# Shaping a minibinder against TrmB

The target was the sugar-specific transcriptional regulator TrmB from Halolamina, possibly just one domain of the full protein.

Target sequence: MSMAHDPRGPSNIEPEVFEALWRLYRSGETDLLDGGVPTPRLARELGRTRKTVYGVLQRLEAQGVVTQVHGAAPENYRARLSWAPVALLNGGEER

The site was largely helical. Phe18, Trp22, Leu60 and Val65 offered nonpolar surface, bordered by Glu14, Glu19, Arg26, Arg59 and Gln63, with Ala87 and Leu88 to one side. The starting minibinder laid two helices across it.

Starting binder: SKNSPREDLASLKRVLPRVERRFEAAKEAEKHGGHESREEVEELAALIPHMRRLIRELKREIAA

Here is the predicted structure of the unmutated complex.
């Protein structure tokens, strides 16, 4: 375990999902047309199931820190929803 | 969708107090015995220090 000094470190997945979303969104790894990061991409980044990550994202959304945005999938240009940190949209306004 | 680090910092500094207010409200509700309030308290307690760290990182980006 690389976190040698804290073997009882946080088991809460919410900060991990939020940080991954933050990094991927800021790096531009997002859907086209001002889209966000799709759930499957976050699941791959974290090594977690899509169902688990989606549930966490819904909780973060209820807390007002992430939201879904419209965009286009880069592989086929189809419209889809994806995730963005609220702080990185429209001056941090909630939807 | 691309904002400058200064814009991102300003936005996060607006969002964080809102999250902190939710945290305080959840703590007050927990005093009244709700399981869901305790879970929210634990989740926000873990998230808030992370958001503060991101603010510090953005400040370093701006200063660099």
């Amino acid at each position: 375990m690389s976190m040698a000094h804290d073997p009882r470190g946080p088991s809460n997945i919410e900060p991990e999902v939020f940080e991954a979303l933050w990094r991927l969104y800021r790096s531009g790894e997002t859907d086209l047309l001002d889209g966000g990061v799709p759930t499957p991409r976050l699941a791959r980044e974290l090594g977690r199931t899509r169902k688990t990550v989606y549930g966490v994202l819904q909780r973060l959304e209820a807390q007002g820190v992430v939201t879904q945005v419209h965009g286009a999938a880069p592989e086929n240009y189809r419209a889809r929803l994806s995730w963005a940190p609220v702080a990185l949209l429209n001056g941090g306004e909630e939807r | 969708s691309k904002n400058s680090p200064r814009e991102d910092l300003a936005s996060l500094k607006r969002v964080l107090p809102r999250v902190e207010r939710r945290f305080e409200a959840a703590k007050e509700a927990e005093k009244h015995g709700g399981h869901e309030s305790r879970e929210e308290v634990e989740e926000l307690a873990a998230l808030i220090p992370h958001m503060r760290r991101l603010i510090r990182e953005l400040k370093r980006e701006i200063a660099a």

Each design added substitutions to the working design, the best one so far, and was compared with it. All structures and binding effects here are model predictions, and experiments might show otherwise.

## The second helix and its neighbors

D8E+E39S+L47F was predicted to bind far worse, and no reliable complex emerged. Binder Leu47 had nestled against the target's Phe18, Leu60 and Val65, where a rigid aromatic ring may not fit. Binder Asp8 had also formed a salt bridge with target Arg26, while Glu39 had no lasting partner, so the ring was only one possible cause.

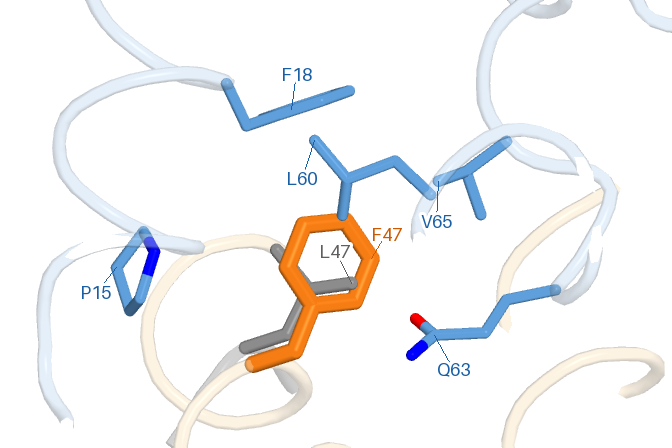
L47F near target Phe18, Leu60 and Val65, with the old side chain gray, the new one orange and target residues blue. These views use one predicted model apiece and draw its polar contacts as dashes; the text counts only contacts that most of the models share.

E39M+E43R was predicted to improve binding. Binder Glu43 had paired with target Arg59 and hydrogen-bonded to Gln63, but sat beside the like-charged Glu14. Arginine reversed the arrangement, bridging to Glu14 while lying against Arg59. Position 39 made no steady contact either way, so the charge swap was the likelier cause, though it was not tested alone. This became the working design.

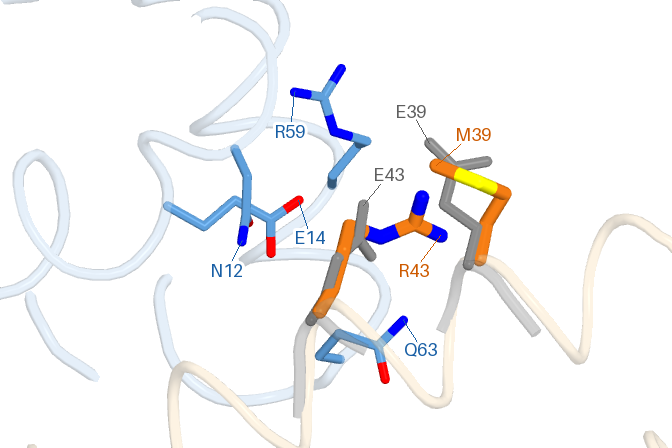
E43R and E39M with target Glu14, Arg59 and Gln63.

R14S+M51Y underperformed badly in silico, leaving the binder's placement uncertain. Binder Arg14 had hydrogen-bonded to the backbone of target Gly91, and Met51 had rested on Phe18 and Val65. Serine may have been too short for the first job, or tyrosine too stiff for the second.

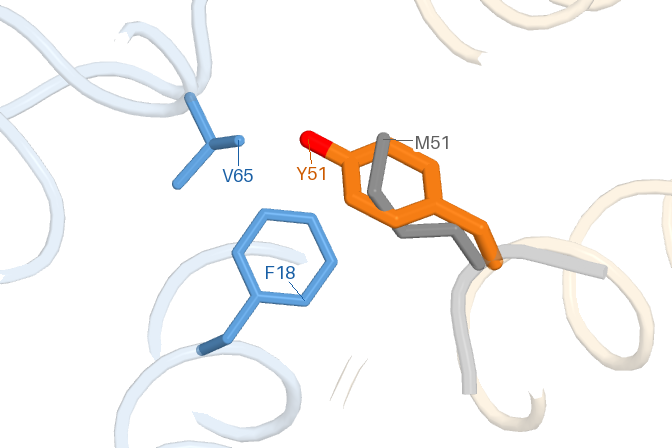
M51Y beside target Phe18 and Val65.

S11Y+L54K was predicted to impair binding severely and gave no trustworthy pose. Binder Ser11 had hydrogen-bonded to the target backbone at Ala87, Gly91 and Gly92, a close approach that may leave little room for tyrosine. Lysine, meanwhile, put a charge where binder Leu54 had covered target Phe18 and Trp22.

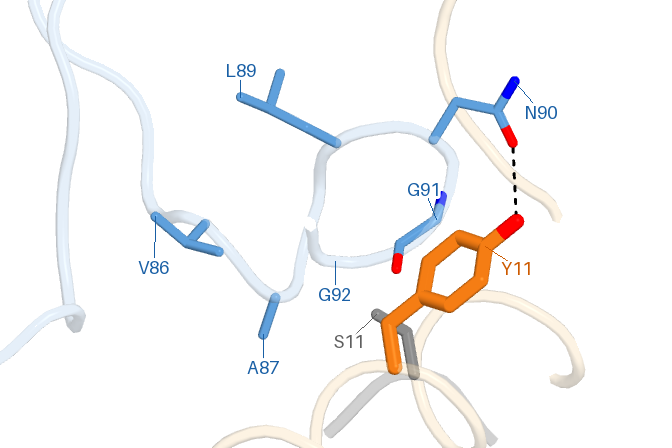
S11Y beside target Ala87, Gly91 and Gly92.

With P49A alone, the binder was predicted to bind much worse. Neither residue at this second-helix position held a steady target contact, and binder Ser1 even gained a backbone hydrogen bond and packing with target Arg26. The contacts did not explain the loss, although proline might have set a useful bend in the helix.

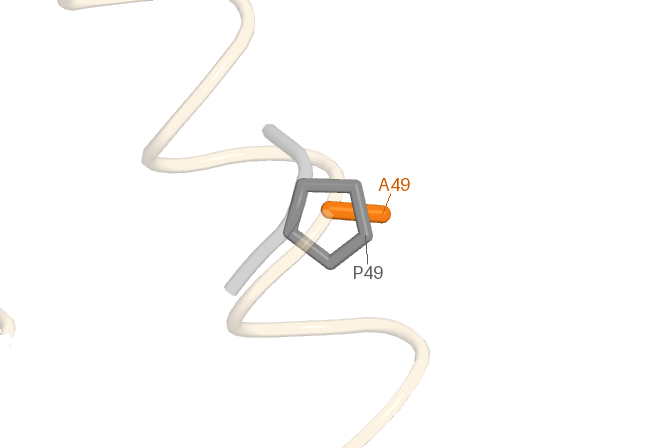
P49A, with no target residue close enough to be drawn.

## Around the target's Trp22

L12K+L54Y+L58E fell far behind the working design in silico, with no dependable binding pose. All of these binder leucines had touched target Trp22, with Leu12 also reaching Ala87 and Leu54 reaching Phe18. Charged groups give up favorable contact with water when buried, so surrounding the tryptophan with lysine, glutamate and a bulky tyrosine probably disrupted this patch.

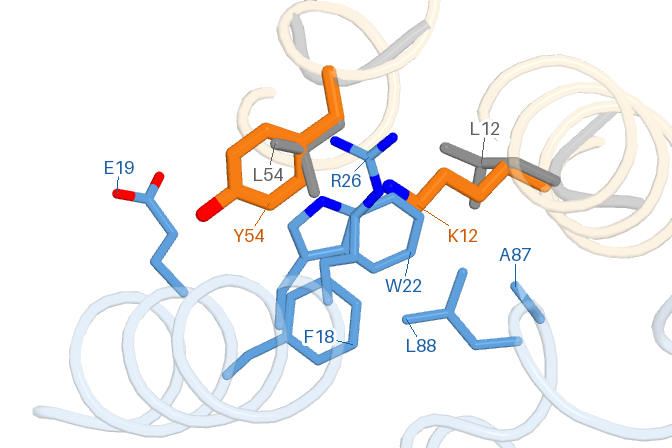
L12K and L54Y laid onto the earlier design's pose, near target Phe18, Trp22 and Ala87.

For V15M+R43H+L58P, predicted binding was much worse and the complex unresolved. Binder Val15 had lain against target Ala87, Arg43 had paired with Glu14, and Leu58 had covered Trp22. Methionine needs more room, histidine is shorter than arginine and mostly neutral, and proline interrupts a helix's hydrogen bonding. Any of these could have contributed.

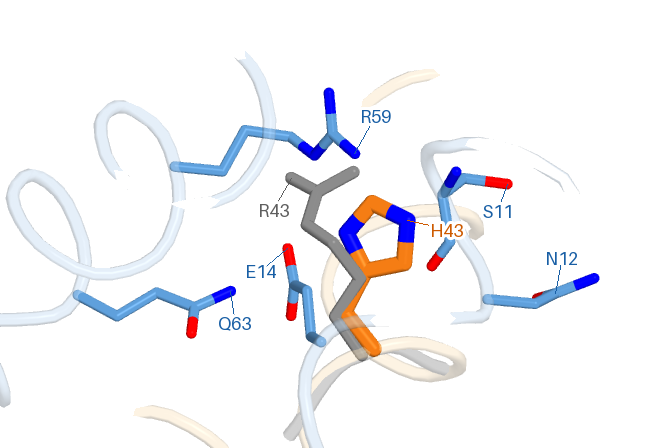
R43H near target Glu14, Arg59 and Gln63.

L12I+R53E+E61Q was also predicted to bind far worse, without a convincing pose. Binder Arg53 and Glu61 had formed salt bridges with target Glu19 and Arg26, respectively. Reversing one charge and neutralizing the other removed those pairings, while isoleucine changed the shape offered to target Trp22 and Ala87.

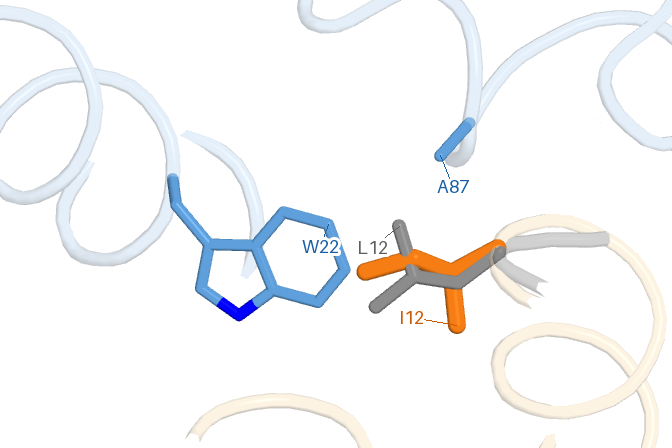
L12I against target Trp22 and Ala87.

## The rim of the interface

R18A left predicted binding about the same. In the working design, binder Arg18 only grazed target Val86, Gly92 and Glu94, and alanine made no lasting contact. The long side chain therefore seemed dispensable, but the substitution was not carried forward.

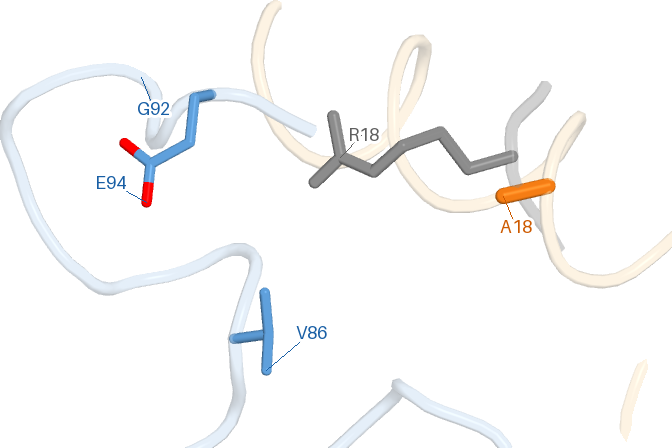
R18A near target Val86, Gly92 and Glu94.

K2N was predicted to impair binding. Lys2, in the binder's N-terminal loop, had brushed target Arg26 and Gly28, whereas asparagine found no steady partner. Such faint contacts offered little explanation for the drop.

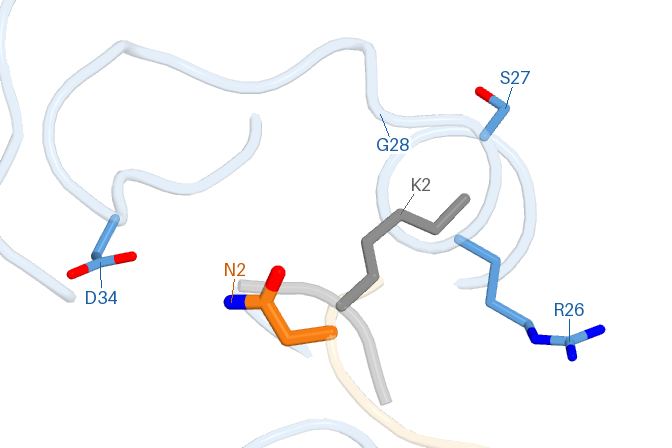
K2N near target Arg26, Gly28 and Asp34.

## Along Phe18, Val65 and Gln63 of the target

L12I+A46E+L54Q underperformed by a wide margin in silico and yielded no credible complex. Polar glutamine replaced binder Leu54 over target Phe18 and Trp22, and a longer, charged glutamate replaced Ala46, which had skimmed Asn12 and Pro15. With Leu12 also reshaped beside target Trp22 and Ala87, the cause could not be singled out.

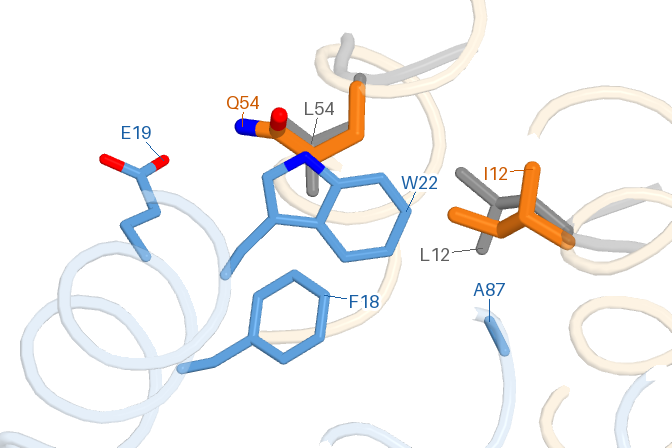
L54Q and L12I with target Phe18, Trp22 and Ala87.

V19P+E61Q was predicted to bind worse. Proline sat more firmly on target Val65 than binder Val19 had, and binder Val15 and Arg18 picked up contacts nearby. However, Gln61 kept only a hydrogen bond to target Arg26, and the salt bridge from binder Arg53 to target Glu19 disappeared. Lost charge pairing, or strain from proline in the first helix, may have outweighed the extra packing.

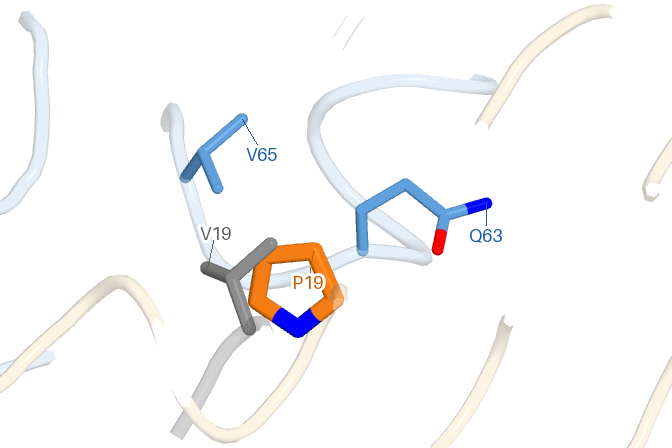
V19P beside target Gln63 and Val65.

L47E by itself was predicted to impair binding sharply, and the binder had no reliable position. Binder Leu47 had lain against target Phe18 and Leu60, which offer nothing to compensate a buried carboxylate. Together with the earlier design containing L47F, this suggested a pocket suited to a nonpolar side chain of about leucine's size.

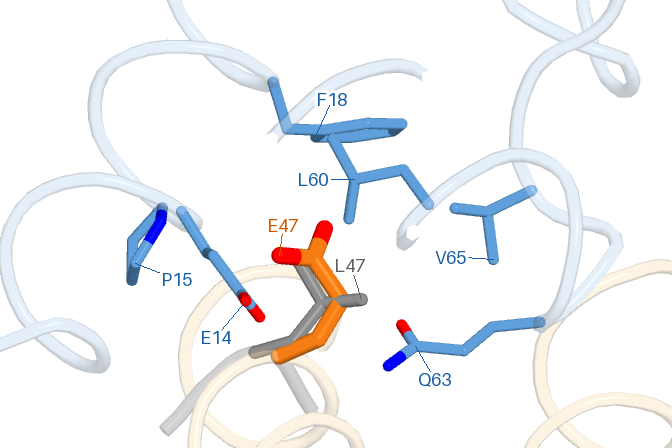
L47E among target Phe18, Leu60 and Val65.

L44Q+E61Y did far worse in silico, again without a trustworthy pose. Binder Leu44 had leaned on target Gln63, and Glu61 had paired with Arg26. Glutamine made the first position more polar, while tyrosine removed the charge at the second, and their effects could not be separated.

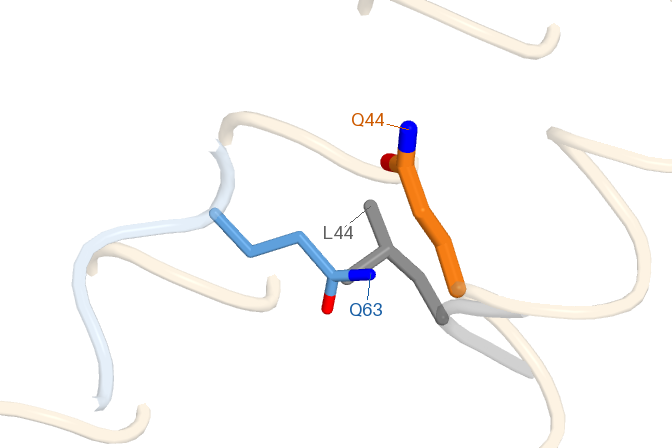
L44Q next to target Gln63.

K2L+R22M+E40K was predicted to bind much worse. Binder Met22 still touched target Gln63 but lost arginine's hydrogen bond to that residue's backbone. The faint contacts of binder Lys2 with target Arg26 and Gly28, and of Glu40 with Gln63, also faded. The missing hydrogen bond may have mattered, though K2N had already shown that position 2 was sensitive.

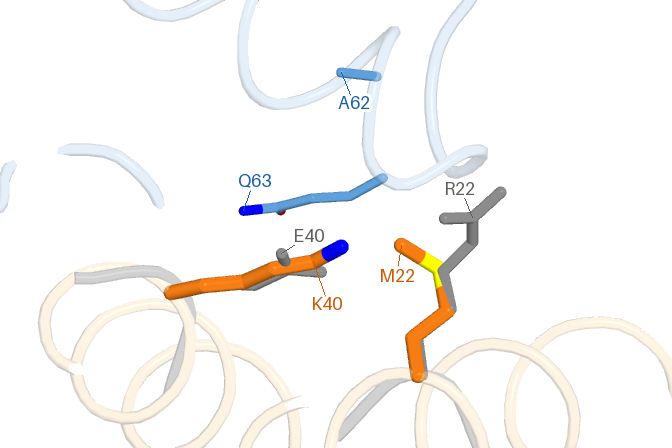
R22M and E40K near target Ala62 and Gln63.

## The target's aromatic patch and its borders

On its own, L58D was predicted to impair binding heavily, leaving no dependable complex. Binder Leu58 had covered target Trp22. Aspartate is short, charged and unfavorable in helices, so it probably could not replace that packing, even with target Arg26 nearby as a possible partner.

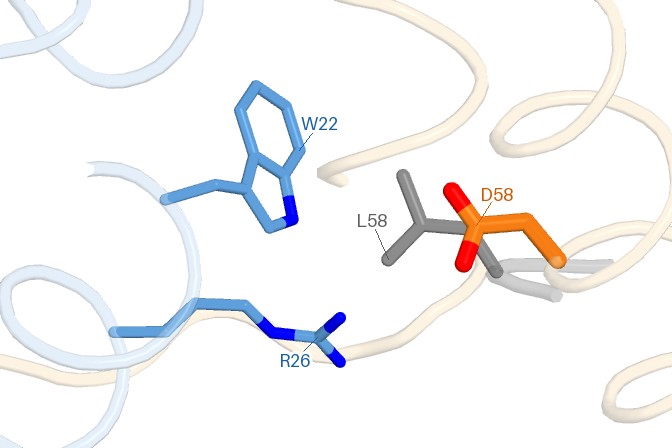
L58D beside target Trp22 and Arg26.

H50L outperformed the working design in silico. Binder His50 had touched target Pro15 and Glu19, hydrogen-bonding to the latter. Leucine gave up that bond but kept both neighbors and reached Phe18, while binder Ala46 settled onto Pro15. Extending the nonpolar face seemed to be worth more than the hydrogen bond, and H50L joined the working design.

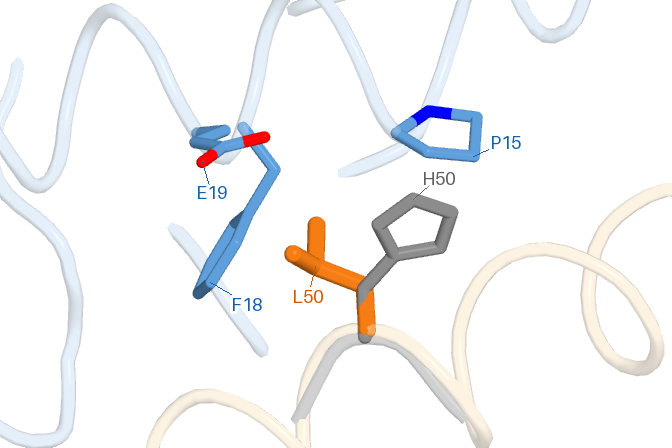
H50L against target Pro15, Phe18 and Glu19.

L54F+L58F was predicted to bind far worse. The rings kept the leucines' contacts with target Phe18 and Trp22, with binder Phe54 additionally reaching Glu19 and Phe58 reaching Arg26. Binder Asp8, however, lost its salt bridge to target Arg26. The extra bulk may have disturbed an already close fit, so touching more residues brought no advantage.

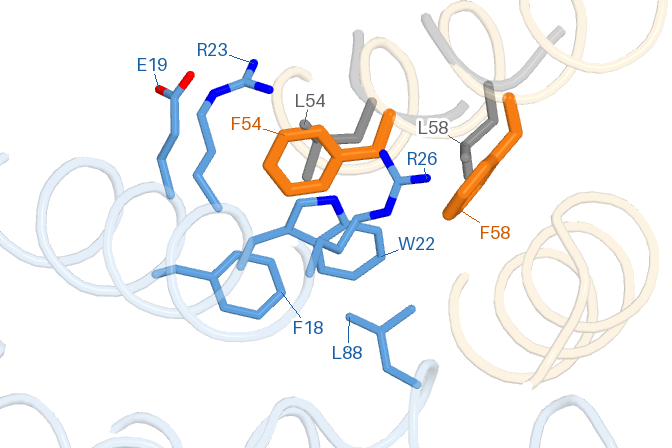
L54F and L58F near target Phe18, Glu19, Trp22 and Arg26.

R18N+R22N+E40Q was predicted to bind better. Binder Arg22, which in this working design hydrogen-bonded to the backbone of target Ala62 and rested on Gln63, gave way to an asparagine that hydrogen-bonded to Gln63. Binder Asn18 shed arginine's light contacts with target Gly64 and Val86, and position 40 still only grazed Gln63. A compact polar group may suit this edge, but no substitution could take sole credit. All were kept.

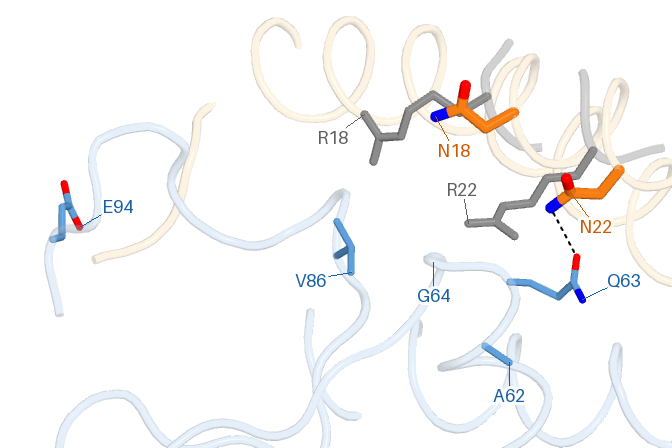
R22N and R18N near target Ala62, Gln63 and Val86.

## What the predictions favor against TrmB

The best design overall combined R18N+R22N+E39M+E40Q+E43R+H50L. It was predicted to bind far better than the starting binder, with a confidently modelled interface.

Final binder: SKNSPREDLASLKRVLPNVERNFEAAKEAEKHGGHESRMQVERLAALIPLMRRLIRELKREIAA

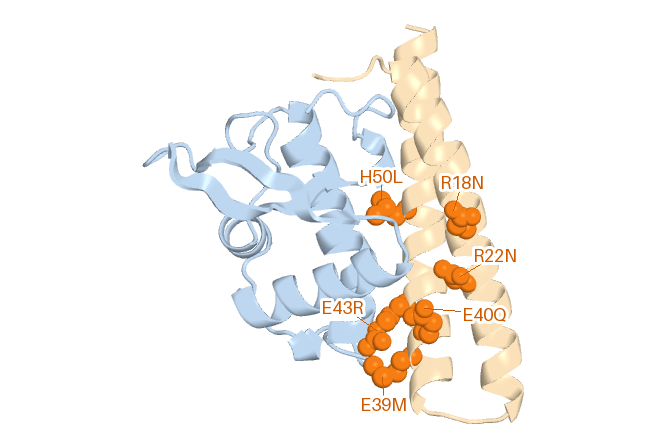
The final complex, with the target pale blue, the binder pale orange and side chains that differ from the start as orange spheres.

The predictions favored a continuous aliphatic face on the binder. Leu47 met target Phe18 and Leu60, Leu50 covered Pro15 and Phe18, and Leu12, Leu54 and Leu58 surrounded Trp22. Binder Met51 and Val15 covered target Val65, while the small Ser11 approached the backbone of Ala87. Single substitutions gave the firmest evidence, favoring leucine over histidine at position 50 and over an acidic residue at 47 and 58.

Around that face, the favored design matched the target's polar groups: binder Arg43 with target Glu14, Arg53 with Glu19, Glu57 with Arg23, Glu61 with Arg26, and Asn22 with Gln63. Support for these was less direct, since they changed only in combinations or not at all.

The predictions argued against charges on the nonpolar face and, more tentatively, against aromatic bulk there or new prolines in the helices. They also favored keeping binder Pro49 and Lys2, whose replacement hurt predicted binding even though they made little or no contact with the target.